Researcher: The target is the metal binding domain of Ada from Chitinophaga: MWYHRDLHWLQLGRLIHQEKITLGGNQSLKIYGTLSCYSGKRMKNANRVFFADEAEAIRNGYRPCAHCRRAAYLNWKLIAGSK

The starting design is an antibody Fv, numbered sequentially along each chain: VH: EVQLVESGGGLIQPGGSLRLSCVVSGFTVSDKMMSWIRQAPGKGLEWVSVIFPWGSSYYADSVKGRFTISRDSSQNTLYLQMNSLRAEDTAVYYCARYIIGPEAWGQGTLVTVSS VL: DIQMTQSPSPLSASVGDRVTITCQASQDVSNELNWYQQKPGKAPKLLIHDATSLQAGVPSRFSGSGSGTDFTFTISSLQPEDIATYYCQQASGNSVTFGGGTKVEIK

In silico complex, binder last:
């Protein structure tokens, strides 16, 4: 997991190119989504985190975004509801 | 096929404002890092700005506070809003897809800042 | 900012010659250096990324080498269509900077 606040933008661009970062997250809300997600547009850098993949986001306790990861969110909601 | 087409250049007085557009086809403008690069007449290349898929933007010191990079995903268009223009901003402005540097470039649009 | 110094500029050569262009960074940029070709009246085209890696579709006569502060771009056998200005570009510092360019002309 990477913290946006710890990355220079040139480093961040390279990690995205190398596919070492494929997803973003909101640290306060524990929500992950795509890097182009509209909801991430208003997020401050101090609150943004990055993940290599969905498995890493889940391991860190993040749930899928209801907008840009709709199918994953509906599945997560079913599993969370059964607990 | 990737294409980038800049427009909106022209002659403007110092202190004026101008908005450049870059219409993108062959990929979605918000899925990639996008950049503006400029070239003063007879001079070399100067990086101006970059925008990330989530909207975070970064600028060269020479334009910071005066220029704003943005985009409209519904029109697949990248923008550069240029305010408080100076003579030294005179250049051909290129938009480019940025991966590890500018890699797919438009043909450029000329901005001339002169009294 | 990291300053990039290119040499020679300009450069004249004959068709078939080996052409060598150097780029020197004011600070260590690792392998984070790219090479571009700009033909007259055209936008730049990325040829080589990360010092040595050819972009897809770029002819094999183009090559790059070096790391740290000293980088070399080579055209093994100059062709008429290679008349252009060549730029190095670093992406390692707090900003992106280009070299001043090397104009390659045919004798």
């Amino acid at each position: 997991m990477w913290y946006h606040r710890d990355l220079h933008w040139l480093q961040l661009g390279r990690l995205i190119h190398q596919e070492k970062i494929t997803l973003g997250g909101n640290q306060s809300l524990k929500i992950y989504g795509t890097l182009s997600c509209y909801s991430g547009k208003r997020m401050k850098n101090a609150n943004r985190v990055f993940f290599a993949d969905e498995a890493e986001a889940i391991r860190n306790g993040y749930r899928p975004c209801a907008h840009c990861r709709r199918a994953a969110y509906l599945n997560w909601k079913l599993i969370a509801g059964s607990k | 096929e990737v294409q980038l087409v800049e427009s909106g250049g022209g002659l403007i007085q110092p202190g004026g404002s101008l908005r450049l557009s870059c219409v993108v086809s062959g990929f979605t403008v918000s899925d990639k890092m996008m950049s503006w690069i400029r070239q003063a007449p007879g001079k070399g290349l100067e990086w101006v700005s970059v925008i990330f898929p989530w909207g975070s933007s970064y600028y060269a010191d020479s334009v910071k506070g005066r220029f704003t990079i943005s985009r409209d995903s519904s029109q697949n268009t990248l923008y550069l809003q240029m305010n408080s223009l100076r003579a030294e901003d005179t250049a051909v402005y290129y938009c480019a897809r940025y991966i590890i540097g500018p890699e797919a470039w438009g043909q450029g649009t000329l901005v001339t800042v002169s009294s | 900012d990291i300053q990039m110094t290119q040499s020679p500029s300009p450069l004249s050569a004959s068709v078939g010659d080996r052409v060598t262009i150097t780029c020197q960074a004011s600070q260590d940029v690792s392998n984070e250096l790219n090479w571009y070709q700009q033909k007259p009246g055209k936008a730049p085209k990325l040829l080589i990324h990360d010092a040595t890696s050819l972009q897809a579709g770029v002819p094999s006569r183009f090559s790059g080498s070096g790391s740290g502060t000293d980088f070399t771009f080579t055209i093994s056998s100059l062709q008429p269509e290679d008349i252009a200005t060549y730029y190095c570009q670093q992406a390692s510092g707090n900003s992106v900077t280009f070299g001043g360019g090397t104009k390659v002309e045919i004798k």

Where does it sit?

Modeller: Mainly on the target helix carrying Trp9, Gly13, Arg14 and His17, and on a neighbouring patch around Leu35, Arg48 and Phe50. All structures and outcomes here are computed, with no experiment behind them. Each candidate is compared with the template, the best design so far.

Researcher: Heavy-chain Ser56, in CDR-H2, hydrogen-bonds to target Arg48. What does Ser56Gln do?

Modeller: Predicted binding is weaker. Glutamine only grazes target His4, Asn45 and Arg48, so it probably gives up the hydrogen bond for little in return.

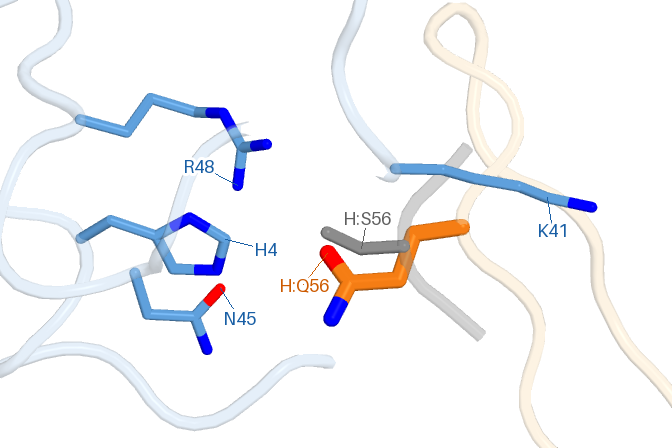
Heavy-chain Ser56Gln near target His4, Asn45 and Arg48, with the old side chain gray, the new one orange and target residues blue. The close-ups each come from a single predicted structure, whose polar contacts are dashed; the text follows the consensus of the predictions, so the two can differ.

Researcher: Heavy-chain Trp54, in the same loop, lies against target His4, Leu12, Ile16, Leu35, Arg48 and Phe50, with a backbone hydrogen bond to Leu35. What about Trp54Ala?

Modeller: It is expected to be a much weaker binder, and the complex cannot be placed reliably. A methyl group presumably cannot cover the largely hydrophobic patch that the indole ring fills.

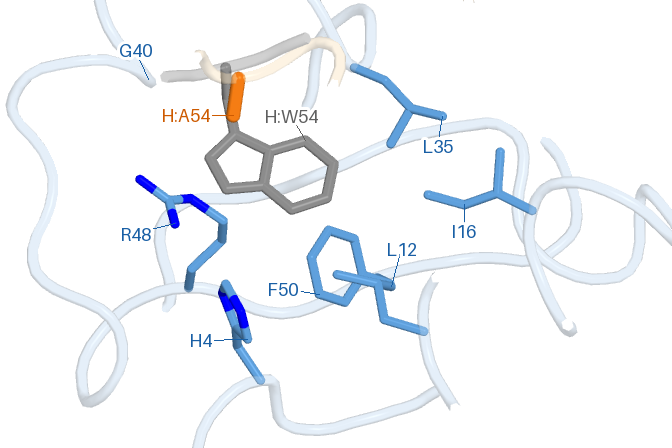
Heavy-chain Trp54Ala with target Leu12, Ile16, Leu35 and Phe50.

Researcher: And heavy-chain Asp31Ser, in CDR-H1, where the aspartate brushes target Ser36?

Modeller: Predicted binding is about the same. Serine makes no lasting contact, and heavy-chain Pro53 leaves target Leu35. Neither contact seems essential.

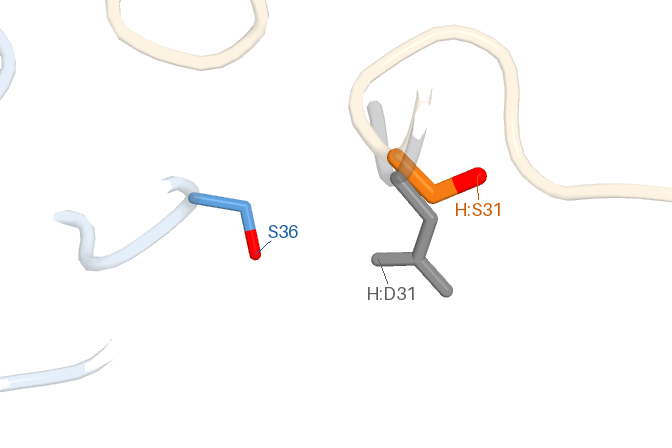
Heavy-chain Asp31Ser beside target Ser36.

Researcher: Suppose heavy-chain Trp54Asp, on that hydrophobic patch, comes with heavy-chain Ile99Val in CDR-H3, where isoleucine touches target His17?

Modeller: Predicted binding is far weaker, with no dependable arrangement of the complex. The swaps cannot be separated, but the alanine result suggests that losing the tryptophan could be enough.

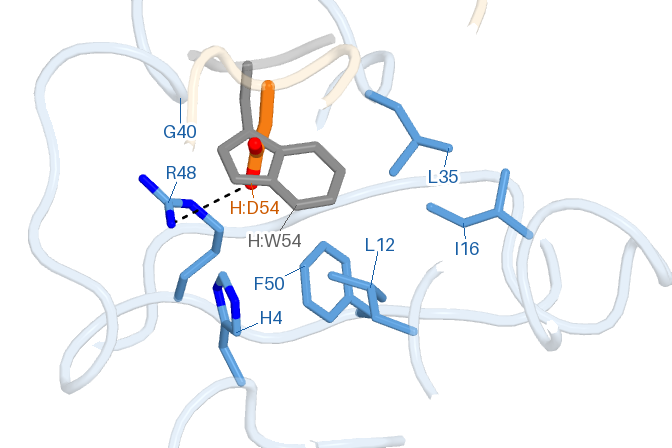
Heavy-chain Trp54Asp with target Leu12, Ile16, Leu35 and Phe50.

Researcher: Heavy-chain Met33, in CDR-H1, rests on target Trp9 and Gly13. How does Met33Asn fare?

Modeller: This candidate is expected to be a much weaker binder, and its placement is uncertain. Glycine leaves the helix surface open, which likely suits a long, nonpolar methionine better than a short, polar amide.

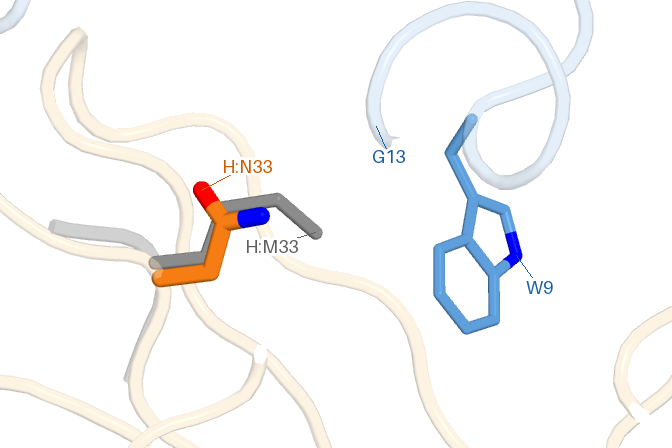
Heavy-chain Met33Asn facing target Trp9 and Gly13.

Researcher: What about heavy-chain Ser56Asn, replacing the serine bonded to target Arg48?

Modeller: Predicted binding is weaker. Asparagine hydrogen-bonds to target Asn45 instead. As with glutamine, a neutral amide apparently fails to make up for the lost arginine interaction.

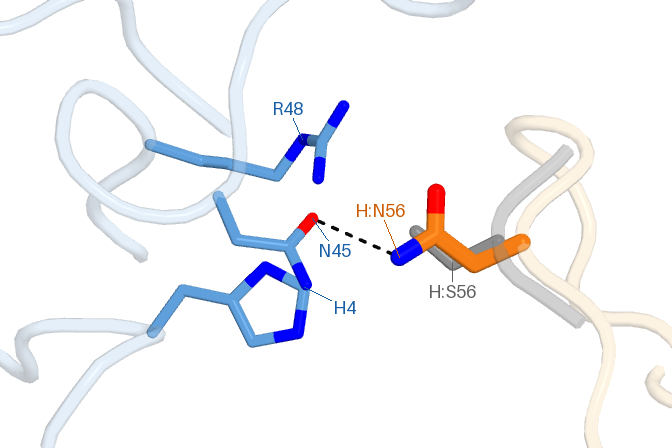
Heavy-chain Ser56Asn near target Asn45 and Arg48.

Researcher: Heavy-chain Ile100, in CDR-H3, leans on target Arg14 and His17. And Ile100Thr?

Modeller: Predicted binding hardly changes. Threonine keeps both contacts, so a smaller branched side chain seems sufficient.

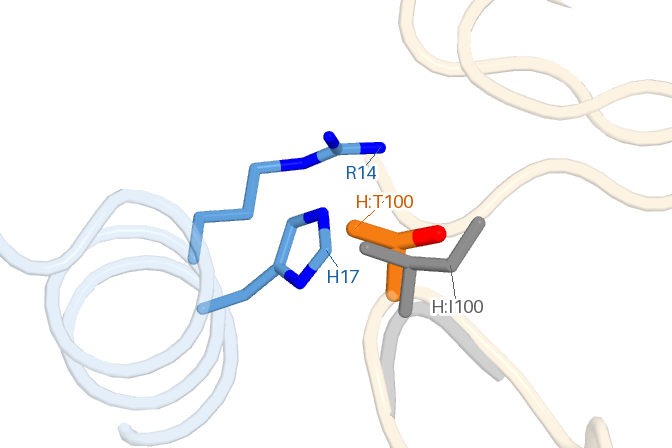
Heavy-chain Ile100Thr against target Arg14 and His17.

Researcher: Take heavy-chain Ile100Val there, together with heavy-chain Tyr58Phe in CDR-H2. The tyrosine touches target Trp9 and hydrogen-bonds to His4.

Modeller: The pair leaves predicted binding about level. Phenylalanine stays on Trp9 but lacks the hydroxyl for His4. Valine touches Arg14 and makes a backbone hydrogen bond to His17. Heavy-chain Met33 and Tyr98 move from Trp9 to target Ile16 and His17 respectively, while heavy-chain Ile99 goes from His17 to Trp9. Gains and losses may cancel.

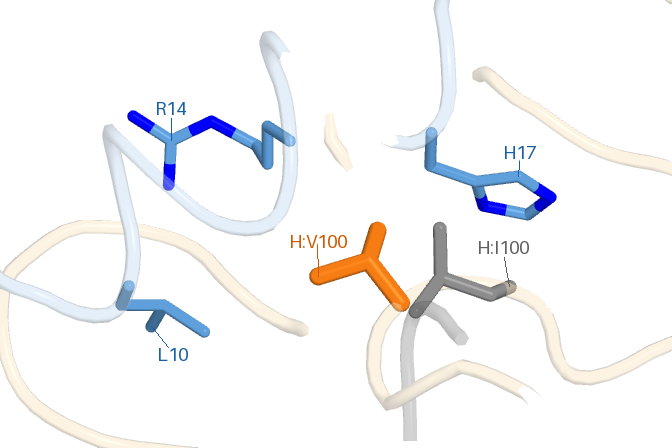
Heavy-chain Ile100Val with target Leu10, Arg14 and His17.

Researcher: What if heavy-chain Ile100Val comes with light-chain Asn94Ser? That CDR-L3 asparagine lies against target His8 and hydrogen-bonds to it.

Modeller: This is expected to be a stronger binder, and it becomes the template. Serine only skims target His8, Trp9 and Leu10. Valine again touches Arg14 and bonds to His17 through the backbone, while heavy-chain Met33 and Tyr98 shift from Trp9 toward His17. The antibody may settle better along the helix, but neither swap is tested alone, so the credit stays with the pair.

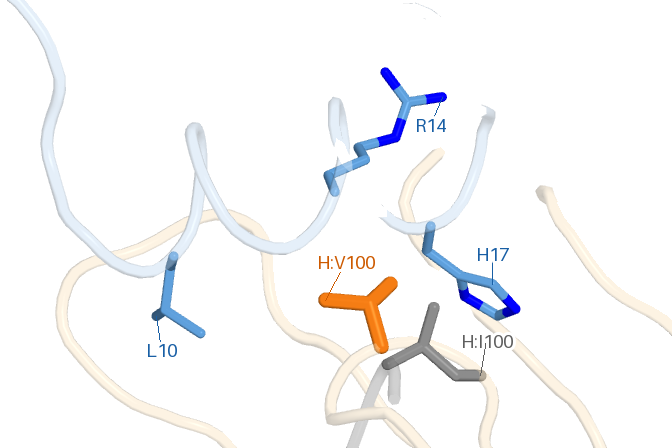
Heavy-chain Ile100Val beside target Leu10, Arg14 and His17.

Researcher: In this template, heavy-chain Ser56 has no consistent target contact. What does Ser56Asp do?

Modeller: Predicted binding is stronger, and the swap joins the template. Aspartate only lightly touches target His4, Asn45 and Arg48. Its negative charge, which both amides lack, plausibly complements Arg48, though no salt bridge appears and the amides were compared on a different template.

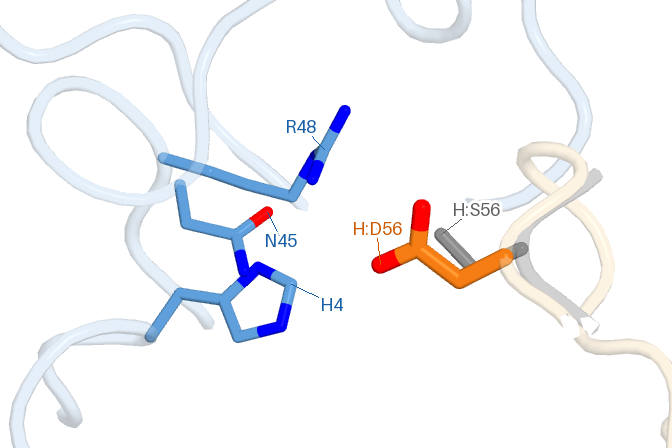
Heavy-chain Ser56Asp near target His4, Asn45 and Arg48.

Researcher: Heavy-chain Glu103, in CDR-H3, hydrogen-bonds to target His17. What about Glu103Lys?

Modeller: The candidate is expected to be a weaker binder. Lysine finds no stable partner, and heavy-chain Val100 loses its hold on target Arg14 and His17. Reversing the charge probably unsettles the loop beside this basic surface.

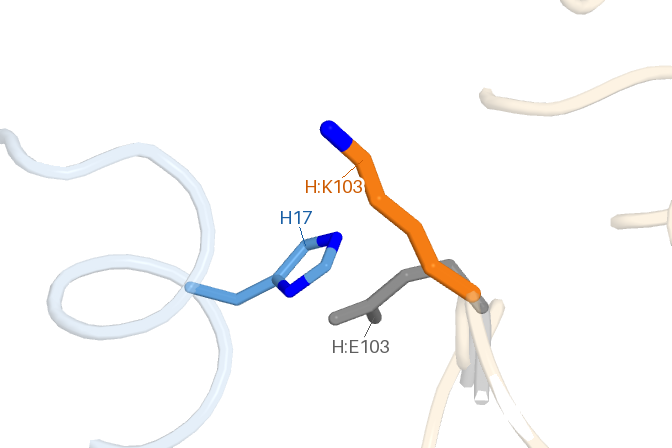
Heavy-chain Glu103Lys near target His17.

Researcher: And heavy-chain Val100Lys, where valine touches target Arg14 and makes the backbone bond to His17?

Modeller: Predicted binding is much weaker. Lysine lies against His17, but the Arg14 contact and that bond disappear. Isoleucine, threonine and valine are all compact and uncharged, whereas a long, positive side chain is likely repelled by the arginine.

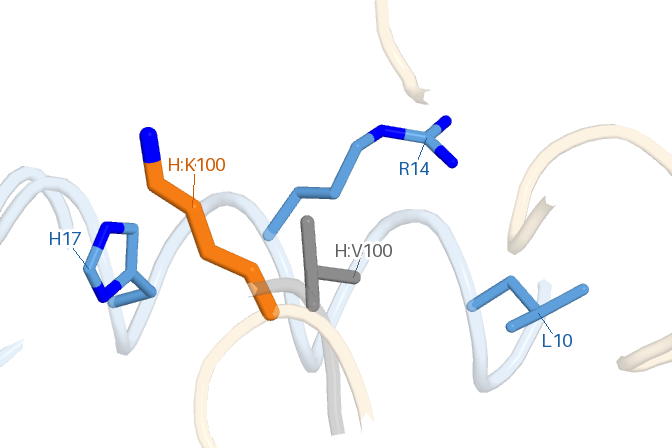
Heavy-chain Val100Lys with target Arg14 and His17.

Researcher: Light-chain Ser92, in CDR-L3, just reaches target Leu10 and Arg14. How does Ser92Ile do?

Modeller: It is expected to be a far weaker binder. Isoleucine makes no persistent contact, and heavy-chain Met33, Tyr98 and Ile99 each lose contact with part of the helix. The extra bulk may disturb how the loops sit together.

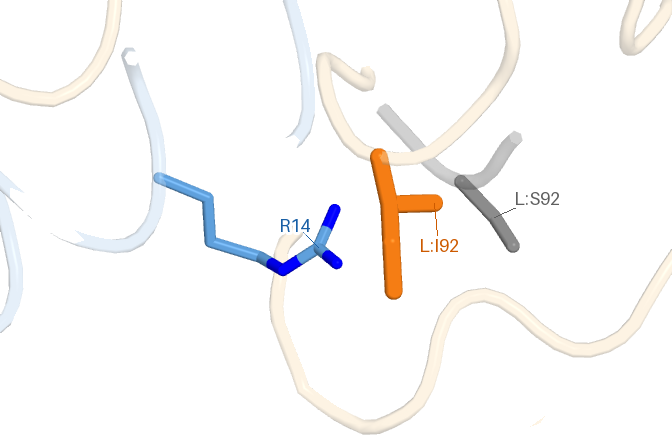
Light-chain Ser92Ile near target Arg14.

Researcher: What about light-chain Ser92Thr, at that same spot by target Leu10 and Arg14?

Modeller: Predicted binding is weaker. Threonine keeps the same faint contacts, so they do not explain the loss. Together with isoleucine, it suggests that branching fits poorly here.

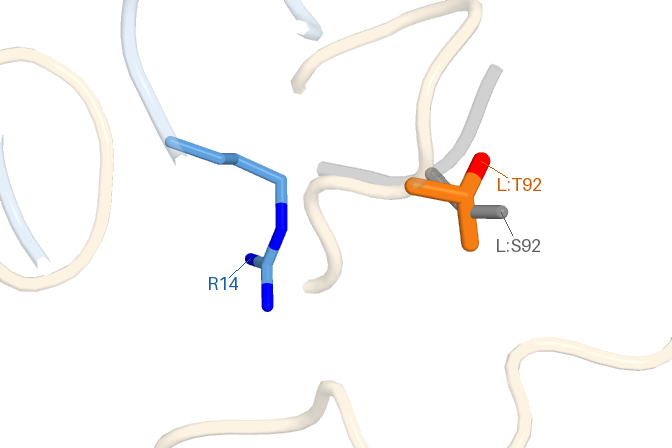
Light-chain Ser92Thr near target Arg14.

Researcher: Light-chain Glu32, in CDR-L1, lies against target Arg14. And Glu32Ile?

Modeller: Predicted binding is essentially unchanged. Isoleucine also rests on Arg14, so contact may matter more than charge at this position.

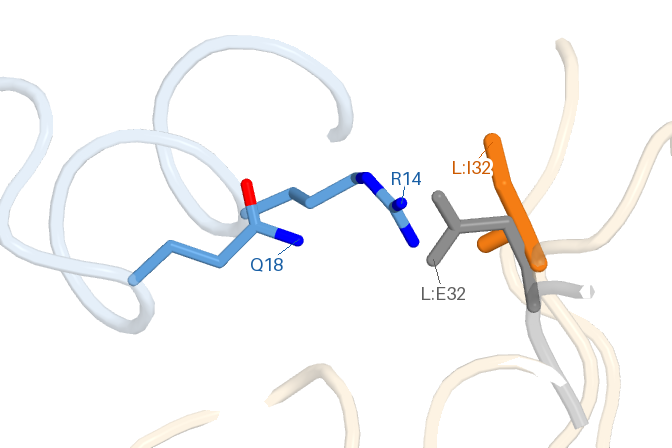
Light-chain Glu32Ile with target Arg14 and Gln18.

Researcher: Heavy-chain Gly101, in CDR-H3, grazes target His17. What happens with Gly101Tyr?

Modeller: Predicted binding is stronger, making this the template. Tyrosine settles against His17, and heavy-chain Val100 trades its backbone bond there for packing. Light-chain Asp50 gains a salt bridge to target Arg14, while heavy-chain Ile99 eases off Trp9. The ring probably supplies a surface for the histidine that glycine cannot.

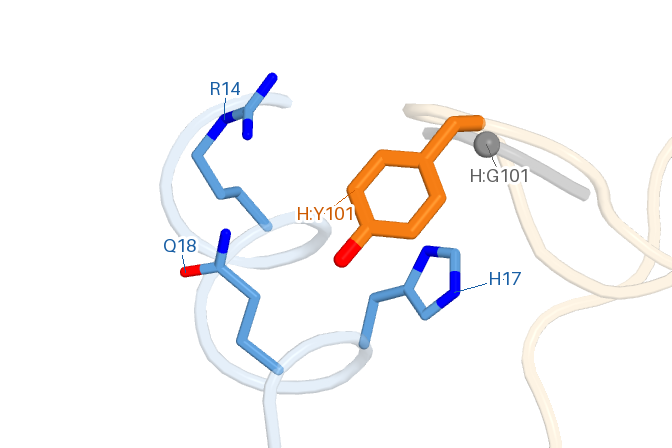
Heavy-chain Gly101Tyr with target Arg14, His17 and Gln18.

Researcher: Consider heavy-chain Ile99Tyr with heavy-chain Tyr101Asp. The isoleucine skims target Trp9 and Leu10, and the tyrosine covers His17.

Modeller: Together they are expected to make a weaker binder. Tyr99 touches target Trp9, Leu10 and Gly13 and hydrogen-bonds to the backbone of the first two. However, Asp101 scarcely reaches His17, and heavy-chain Val100 stops resting on it. Uncovering His17 may outweigh the gains, though the swaps are not separated.

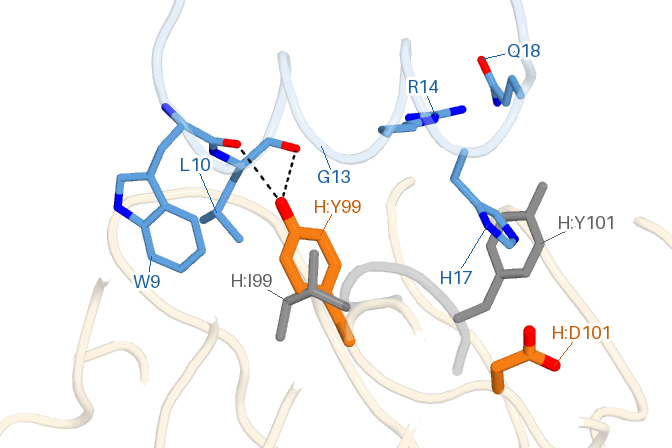
Heavy-chain Ile99Tyr and Tyr101Asp along target Trp9, Leu10, Gly13 and His17.

Researcher: Light-chain Glu32 now both touches target Arg14 and forms a salt bridge with it. What does Glu32Gln do?

Modeller: Predicted binding stays much the same, and the template is kept. Glutamine holds the contact without the salt bridge. As with isoleucine, the charge seems dispensable, perhaps because light-chain Asp50 also pairs with Arg14.

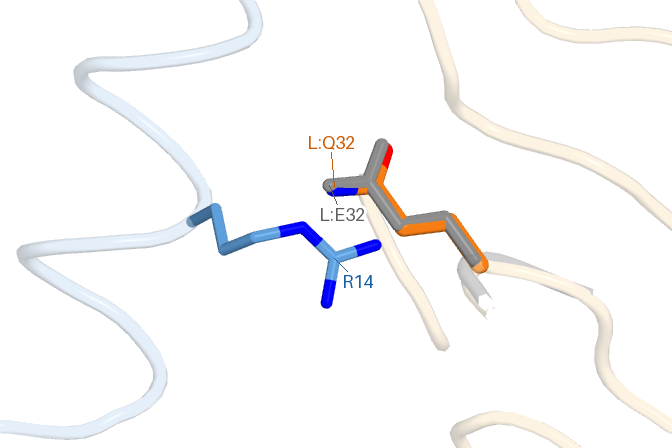
Light-chain Glu32Gln against target Arg14.

Researcher: Which design is best overall?

Modeller: The one carrying heavy-chain Ser56Asp, Ile100Val and Gly101Tyr with light-chain Asn94Ser. Its interface is modelled with confidence, and it is expected to be a much stronger binder than the starting design: VH: EVQLVESGGGLIQPGGSLRLSCVVSGFTVSDKMMSWIRQAPGKGLEWVSVIFPWGDSYYADSVKGRFTISRDSSQNTLYLQMNSLRAEDTAVYYCARYIVYPEAWGQGTLVTVSS VL: DIQMTQSPSPLSASVGDRVTITCQASQDVSNELNWYQQKPGKAPKLLIHDATSLQAGVPSRFSGSGSGTDFTFTISSLQPEDIATYYCQQASGSSVTFGGGTKVEIK

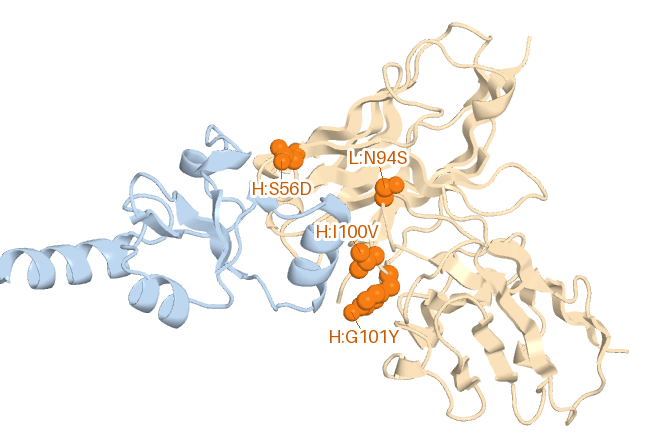
The whole final complex, with the target pale blue, the binder pale orange and side chains that differ from the start as orange spheres.

Researcher: So what does this target want from a binder?

Modeller: The predictions favor a nonpolar core with acidic residues nearby. On the heavy chain, that means a large aromatic at 54 for the patch around target Leu35 and Phe50, and methionine at 33 over Gly13. Heavy-chain Trp47, Val50, Phe52 and Tyr58 surround target Trp9, though only Tyr58 is varied here.

Around target Arg14 and His17, they favor a compact, uncharged residue at heavy-chain 100, tyrosine at 101 and glutamate at 103. Aspartate suits heavy-chain 56, near target Arg48. Serine is preferred at light-chain 92, and at 94 when paired with heavy-chain Val100, while light-chain 32 tolerates neutral replacements.

They disfavor small residues at heavy-chain 54, asparagine at 33, neutral amides at 56, lysine at 100 or 103, and branched side chains at light-chain 92.